# Mutational analysis of a minibinder against a phage-type beta-lactam repressor

The target was a transcriptional regulator, the phage-type beta-lactams repressor, possibly a single domain of it.

Target sequence: MLNKKLPDSEFKIMKYIWNTGYKTVISKDVADEMEKIYKWKQTTTLTLLLRLTKRGFLASQKIGKHTHYTILIKEKEYLKSETKKLFGGLHNNPLSQLISKLHDKEEVSIDKIDALEKWLRSLQEDEE

Starting binder sequence: QSEEALRQEIQPGIDLVREITDDEEIVEEFRSLLMNGLRKLAREFYGVTSPDEAYEAAAKIVRRLLSN

Co-folded model of the target and the binder:
């Protein structure tokens, strides 16, 4: 399997969690929102949170009577990984070939080609 | 138009290509490859089916990826 994205229902939960602005959310809050928006039963949401934890998107911890989930993969990190799969995969990537053509055809512009490559990397990787 | 929204979001990259070359065929090839890939990402990632939705979702992806 070449490209795997989050299943739609798991992505809907992560999209809510990422948009809260908090590092940690409570299972009850997530379940209440999913019931409000999508009419999902609480047990459905709890099952999906477990799957997200197993996939490494969340870490769970019981605190009192409630399970808390901490974000392990930020939204921007996930999107950059998916963008990299589309643009930065195997050699023979058409975009990489076009950049190589610019290198060969244009006489000078090492700085400008570096700027272009840096811009493209901002879509695909965290800058170091 | 929805296509224009995506064009505007990737314009900084297109501007950089134009600083390197005057060859408009190369500039448009670069633009086409980038826009098509981002629309494919939007379809696969968000499950959108219409072309207009794919352009809008792609524009949102770029905004999120380039924001701090």
């Amino acid at each position: 399997m070449l490209n795997k994205k989050l299943p739609d229902s798991e992505f809907k939960i992560m999209k809510y969690i990422w948009n809260t602005g908090y590092k940690t959310v409570i299972s009850k809050d997530v379940a209440d929102e999913m019931e409000k928006i999508y009419k999902w039963k609480q047990t459905t949401t709890l099952t999906l949170l477990l799957r997200l934890t197993k996939r490494g998107f969340l870490a769970s911890q019981k605190i009192g009577k409630h399970t808390h989930y901490t974000i392990l993969i930020k939204e921007k990190e996930y999107l950059k990984s998916e963008t990299k799969k589309l643009f930065g995969g195997l050699h023979n990537n058409p975009l990489s070939q076009l950049i190589s053509k610019l290198h060969d055809k244009e006489e000078v512009s090492i700085d400008k080609i570096d700027a272009l490559e840096k811009w493209l990397r901002s879509l695909q990787e965290d800058e170091e | 138009q929805s296509e224009e929204a995506l064009r505007q979001e990737i314009q900084p990259g297109i501007d950089l290509v134009r600083e390197i070359t005057d060859d408009e065929e190369i500039v448009e090839e670069f633009r086409s490859l980038l826009m098509n890939g981002l629309r494919k990402l939007a379809r696969e990632f968000y499950g959108v089916t219409s072309p207009d939705e794919a352009y809008e979702a792609a524009a949102k992806i770029v905004r999120r990826l380039l924001s701090n």

All structures and outcomes described here were predicted by a structural model and, though plausible, were not verified experimentally.

## 1. Positions 16, 30 and 64

The starting binder served as the initial reference. With L to E at position 16, F to L at position 30 and R to V at position 64, the modelled interface deteriorated sharply. The variant could not be placed reliably. Binder L16 had rested against target A115, L116 and W119, a nonpolar patch probably unsuited to a charge. Binder F30 had lain among target leucines and R64 had paired with target E75, so any of the mutations could have contributed.

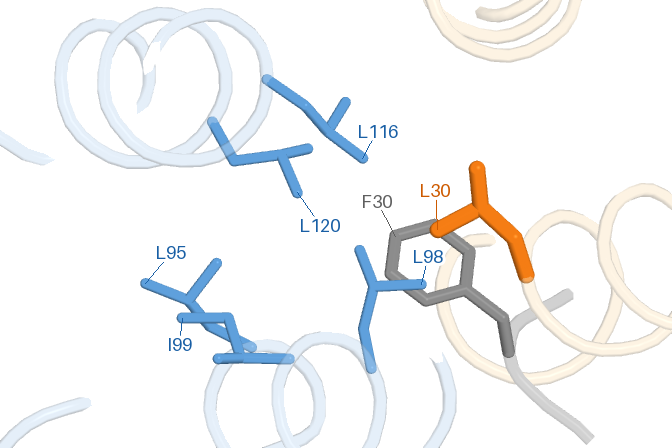
F to L at position 30, with the old side chain gray, the new one orange and target L95, L98, I99, L116 and L120 blue. These views use one predicted model apiece and draw its polar contacts as dashes; the description keeps to bonds found in a majority of the models.

## 2. Position 23

D to M at position 23 came out far behind in the prediction. No dependable binding mode emerged. This binder loop residue had formed a salt bridge with target K105, which uncharged methionine cannot make, suggesting that the pair helped position the binder.

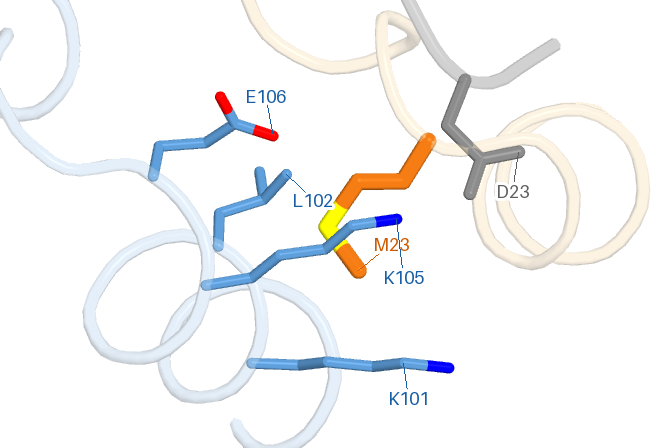
D to M at position 23, overlaid on the reference pose near target K105 and E106.

## 3. Positions 45, 46 and 66

F to Y at position 45, Y to F at position 46 and L to Q at position 66 left the prediction essentially unchanged. Binder Y45 gained hydrogen bonds to target E75 and K15, and Q66 to target S122, while binder E44 lost its backbone bond to target K5. Gains and losses may have cancelled.

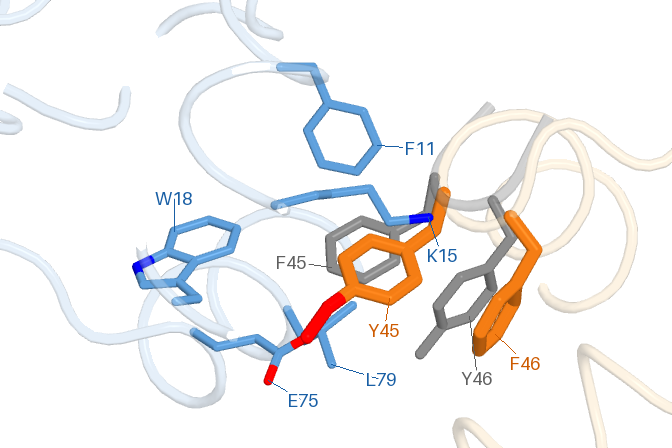
F to Y at position 45 and Y to F at position 46 near target F11, K15 and E75, with the old binder overlaid on the new pose.

## 4. Positions 17, 47 and 67

After V to W at position 17, G to W at position 47 and S to Y at position 67, the modelled interface deteriorated severely. Binder V17 had touched target L116, and the S67 backbone had bonded to target K76, whereas G47 had no consistent partner. The bulky rings may not have fitted, but the complex was too uncertain to tell.

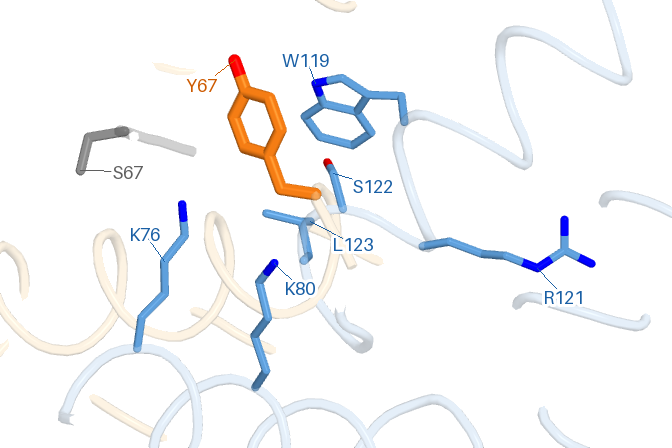
S to Y at position 67, overlaid on the reference pose near target K76 and K80.

## 5. Positions 16, 38 and 40

The variant with L to F at position 16, L to V at position 38 and K to R at position 40 fell far behind in the prediction. The original residues had met target W119, F87 and L86, respectively. Each mutation kept its chemical class, hinting at a problem of shape, though no trustworthy pose was available to check.

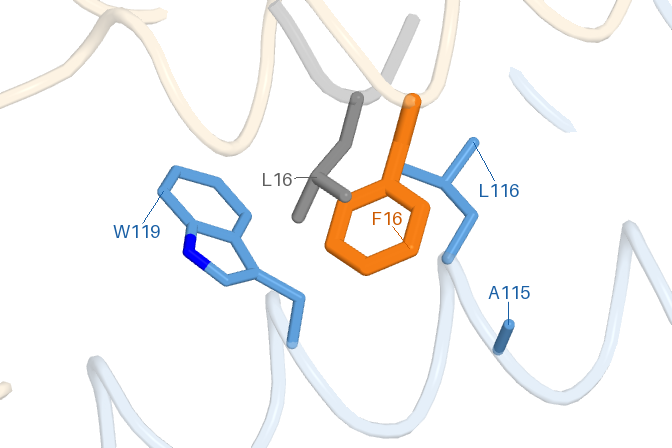
L to F at position 16 beside target A115, L116 and W119.

## 6. Positions 9, 26 and 67

With E to R at position 9, I to E at position 26 and S to L at position 67, the modelled interface deteriorated. The binder's placement became uncertain. Its E9 had only grazed target W119, but I26 had covered target L98 and L102, where a carboxylate was a plausible liability.

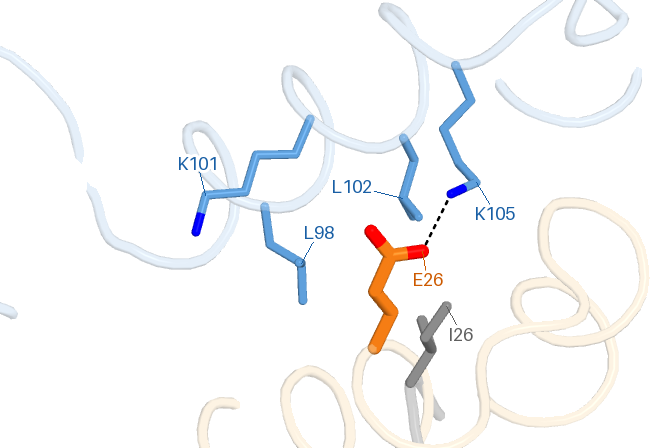
I to E at position 26 beside target L98 and L102.

## 7. Positions 38, 46 and 65

Together, L to M at position 38, Y to Q at position 46 and L to F at position 65 came out behind in the prediction. Binder M38 still met target F87, and F65 additionally reached target T83. However, binder R64 parted from target L79, and E44 from target K5, perhaps because the mutations displaced their neighbours.

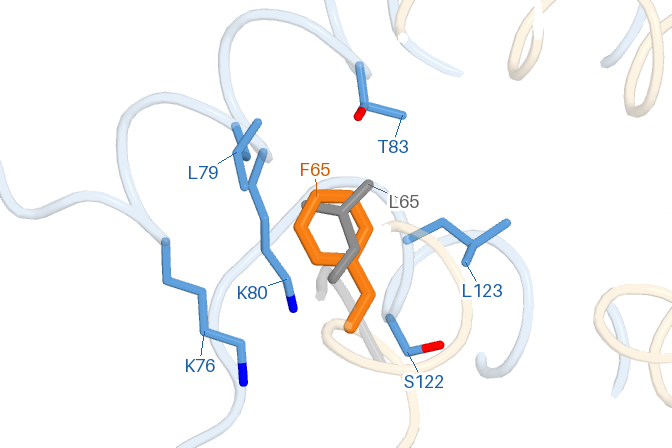
L to F at position 65 among target L79, K80, T83 and L123.

## 8. Position 33

L to E at position 33 made no appreciable difference to the prediction. Glutamate lay against target P94 and L95 as leucine had, presumably using its methylene groups while leaving the charge exposed. The starting binder remained the reference.

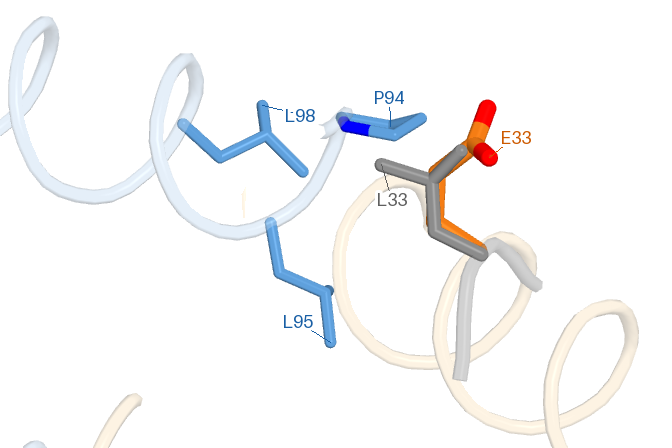
L to E at position 33 near target P94, L95 and L98.

## 9. Positions 33, 38 and 65

With L to E at position 33, L to F at position 38 and L to I at position 65, the modelled interface improved, and this variant became the reference. Binder E33 and I65 kept their predecessors' partners, whereas F38, on the second helix, extended beyond target F87 to T83 and L123. A ring filling more of this largely nonpolar surface was the likeliest explanation, although it was not tested alone.

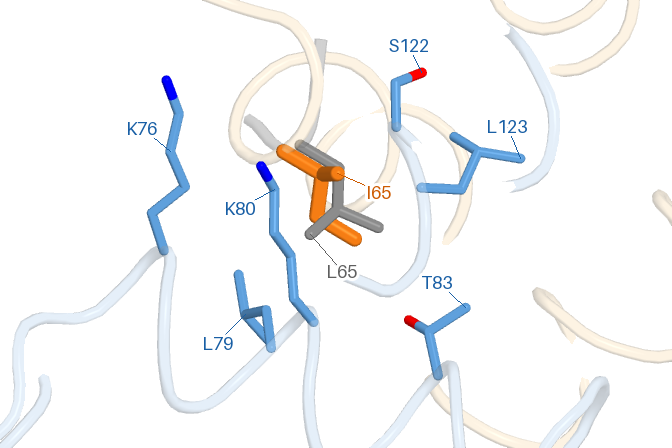
L to I at position 65 among target L79, K80 and L123.

## 10. Position 26

I to L at position 26 came out level with the new reference and was not kept. Leucine retained target L102 and also touched K101, suggesting that either aliphatic shape suited this site.

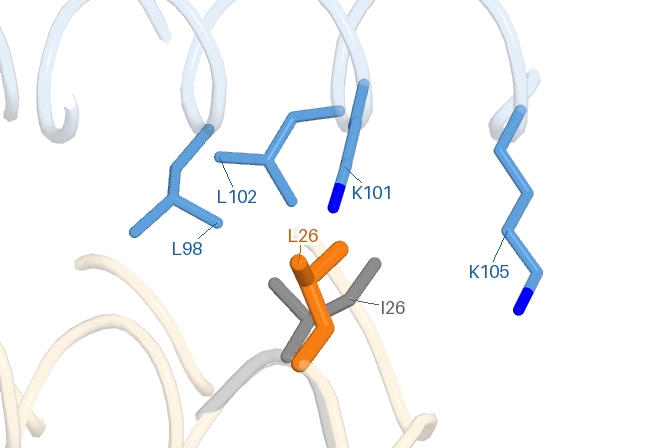
I to L at position 26 beside target K101 and L102.

## 11. Position 67

S to Q at position 67 left the modelled interface much as it was. The hydrogen bond to target K76 involved the backbone, which probably explained why it survived the change of side chain.

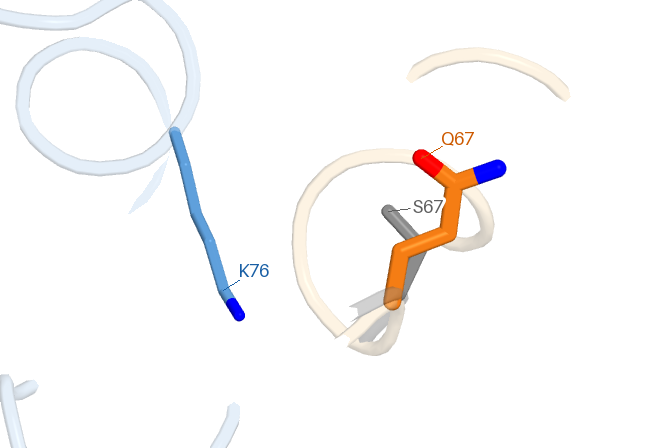
S to Q at position 67 beside target K76.

## 12. Positions 37, 38 and 65

G to V at position 37, F to Y at position 38 and I to N at position 65 put the variant far behind in the prediction. Binder V37 settled against target L86 and F87, but Y38 lost target F87, and N65 lost target L79 and K80. Both polar replacements bonded to the backbone of target L123, apparently a poor exchange for nonpolar packing.

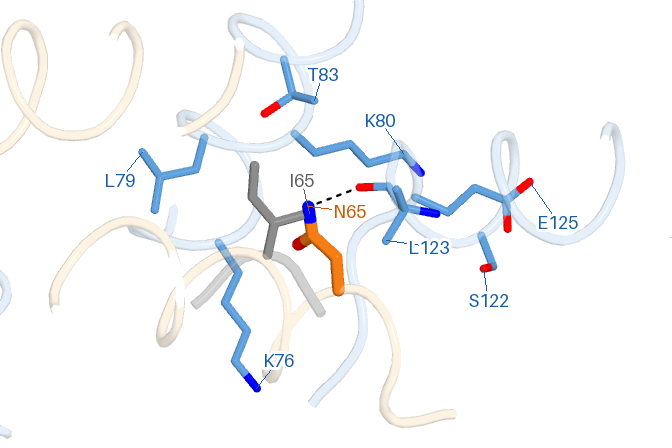
I to N at position 65 among target L79, K80 and L123.

## 13. Positions 30 and 66

With F to L at position 30 and L to I at position 66, the prediction held steady. Binder F30 had touched target L95, L98, I99, L102 and L116, but L30 kept only L98, and I66 merely brushed target L123. The contacts did not explain why these losses cost so little.

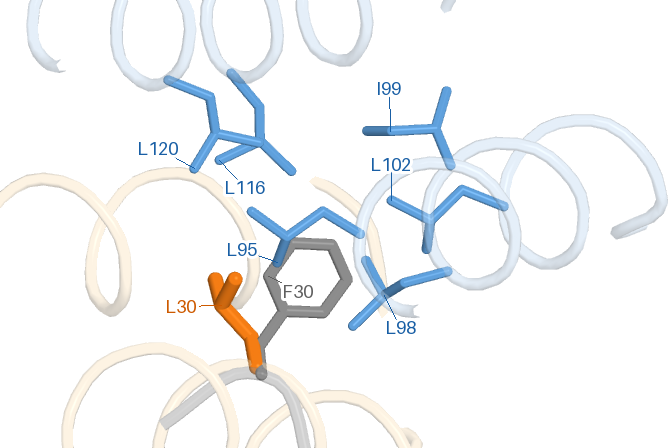
F to L at position 30 among target L95, L98, L102 and L116.

## 14. Positions 38 and 46

Following F to L at position 38 and Y to F at position 46, the modelled interface deteriorated. Binder L38 gave up target T83 and L123, and F46 no longer held target F11. Since F46 had been tolerated in variant 3, albeit with other mutations, losing the ring at position 38 seemed the likelier cause.

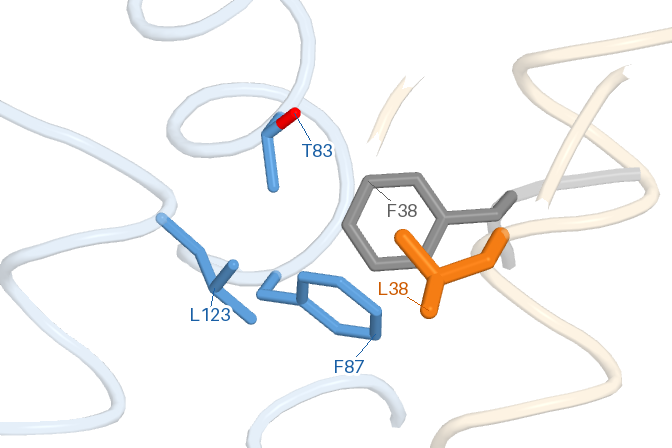
F to L at position 38 beside target T83, F87 and L123.

## 15. Position 45

F to Y at position 45 came out ahead in the prediction and was carried into the reference. Binder F45 had been lying against target K5 and E82, whereas Y45 met target F11, Y78 and L79, a more natural setting for a ring. Phenylalanine had occupied that same patch in the starting design, so the hydroxyl may simply have steadied this placement. In variant 3, the accompanying mutations or different background may have masked the benefit.

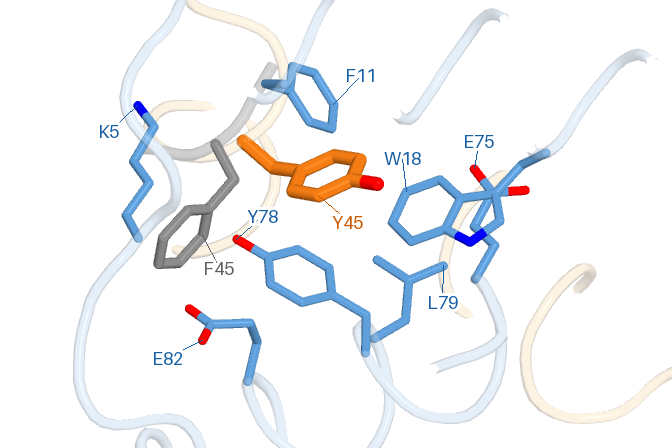
F to Y at position 45 among target F11, E75, Y78 and L79.

## 16. Positions 30 and 64

After F to L at position 30 and R to F at position 64, the modelled interface improved, and both mutations entered the reference. On the binder's third helix, F64 gave up the salt bridge to target E75 but lay across target E75, K76 and L79, with a backbone hydrogen bond to K76. Binder E44 also gained a salt bridge to target K5. Binder L30 touched only target L98 and had brought no evident gain in variant 13, so F64 probably mattered more, although it was never isolated.

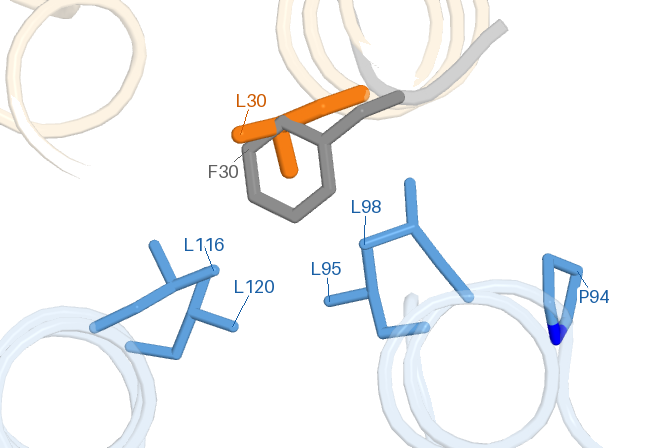
F to L at position 30 near target P94, L98, L116 and L120.

## 17. Position 66

L to Q at position 66 tied approximately with the reference and was not adopted. Glutamine stayed against target L123 and replaced packing against target W119 with a hydrogen bond, seemingly an even trade.

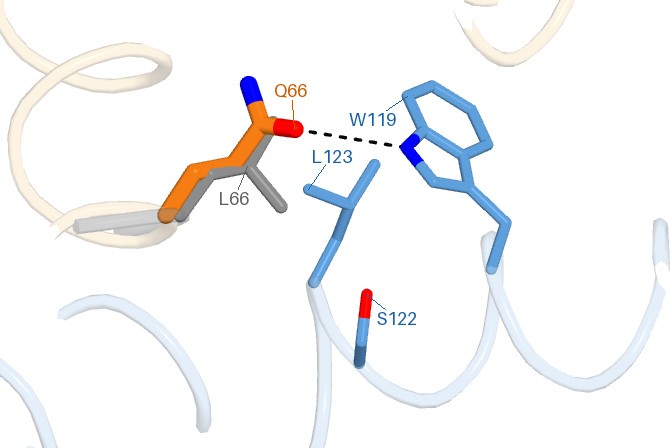
L to Q at position 66 beside target W119, S122 and L123.

## The final design and what the predictions favored

Variant 16 was the best design, far ahead of the start in the prediction. It carried the new residues L30, E33, F38, Y45, F64 and I65.

Final binder sequence: QSEEALRQEIQPGIDLVREITDDEEIVEELRSELMNGFRKLAREYYGVTSPDEAYEAAAKIVRFILSN

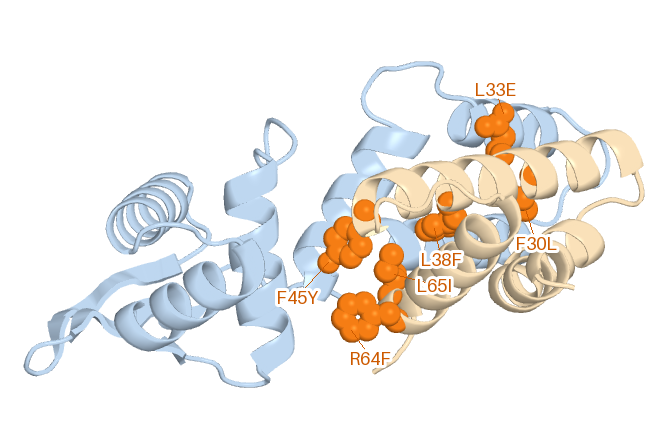
The final complex, with the target pale blue, the binder pale orange and side chains differing from the start as orange spheres.

The predictions favored a mostly hydrophobic binder face with well-placed rings: F38 against target T83, F87 and L123; Y45 against target F11, Y78 and L79, with a hydrogen bond to E75; and F64 across target E75, K76 and L79. Only Y45 was tested alone. They also favored aspartate at binder position 23, opposite target K105, and, on evidence mostly from combined mutations, aliphatic residues at 16, 17, 26 and 65. Binder positions 30, 33, 66 and 67 tolerated some change.

The predictions argued most directly against removing the charge at binder position 23. More tentatively, they disfavored acids at 16 or 26, aromatic bulk at 16, 17 or 65, a smaller residue at 38, and polar groups at 38 or 65, even where these formed new hydrogen bonds.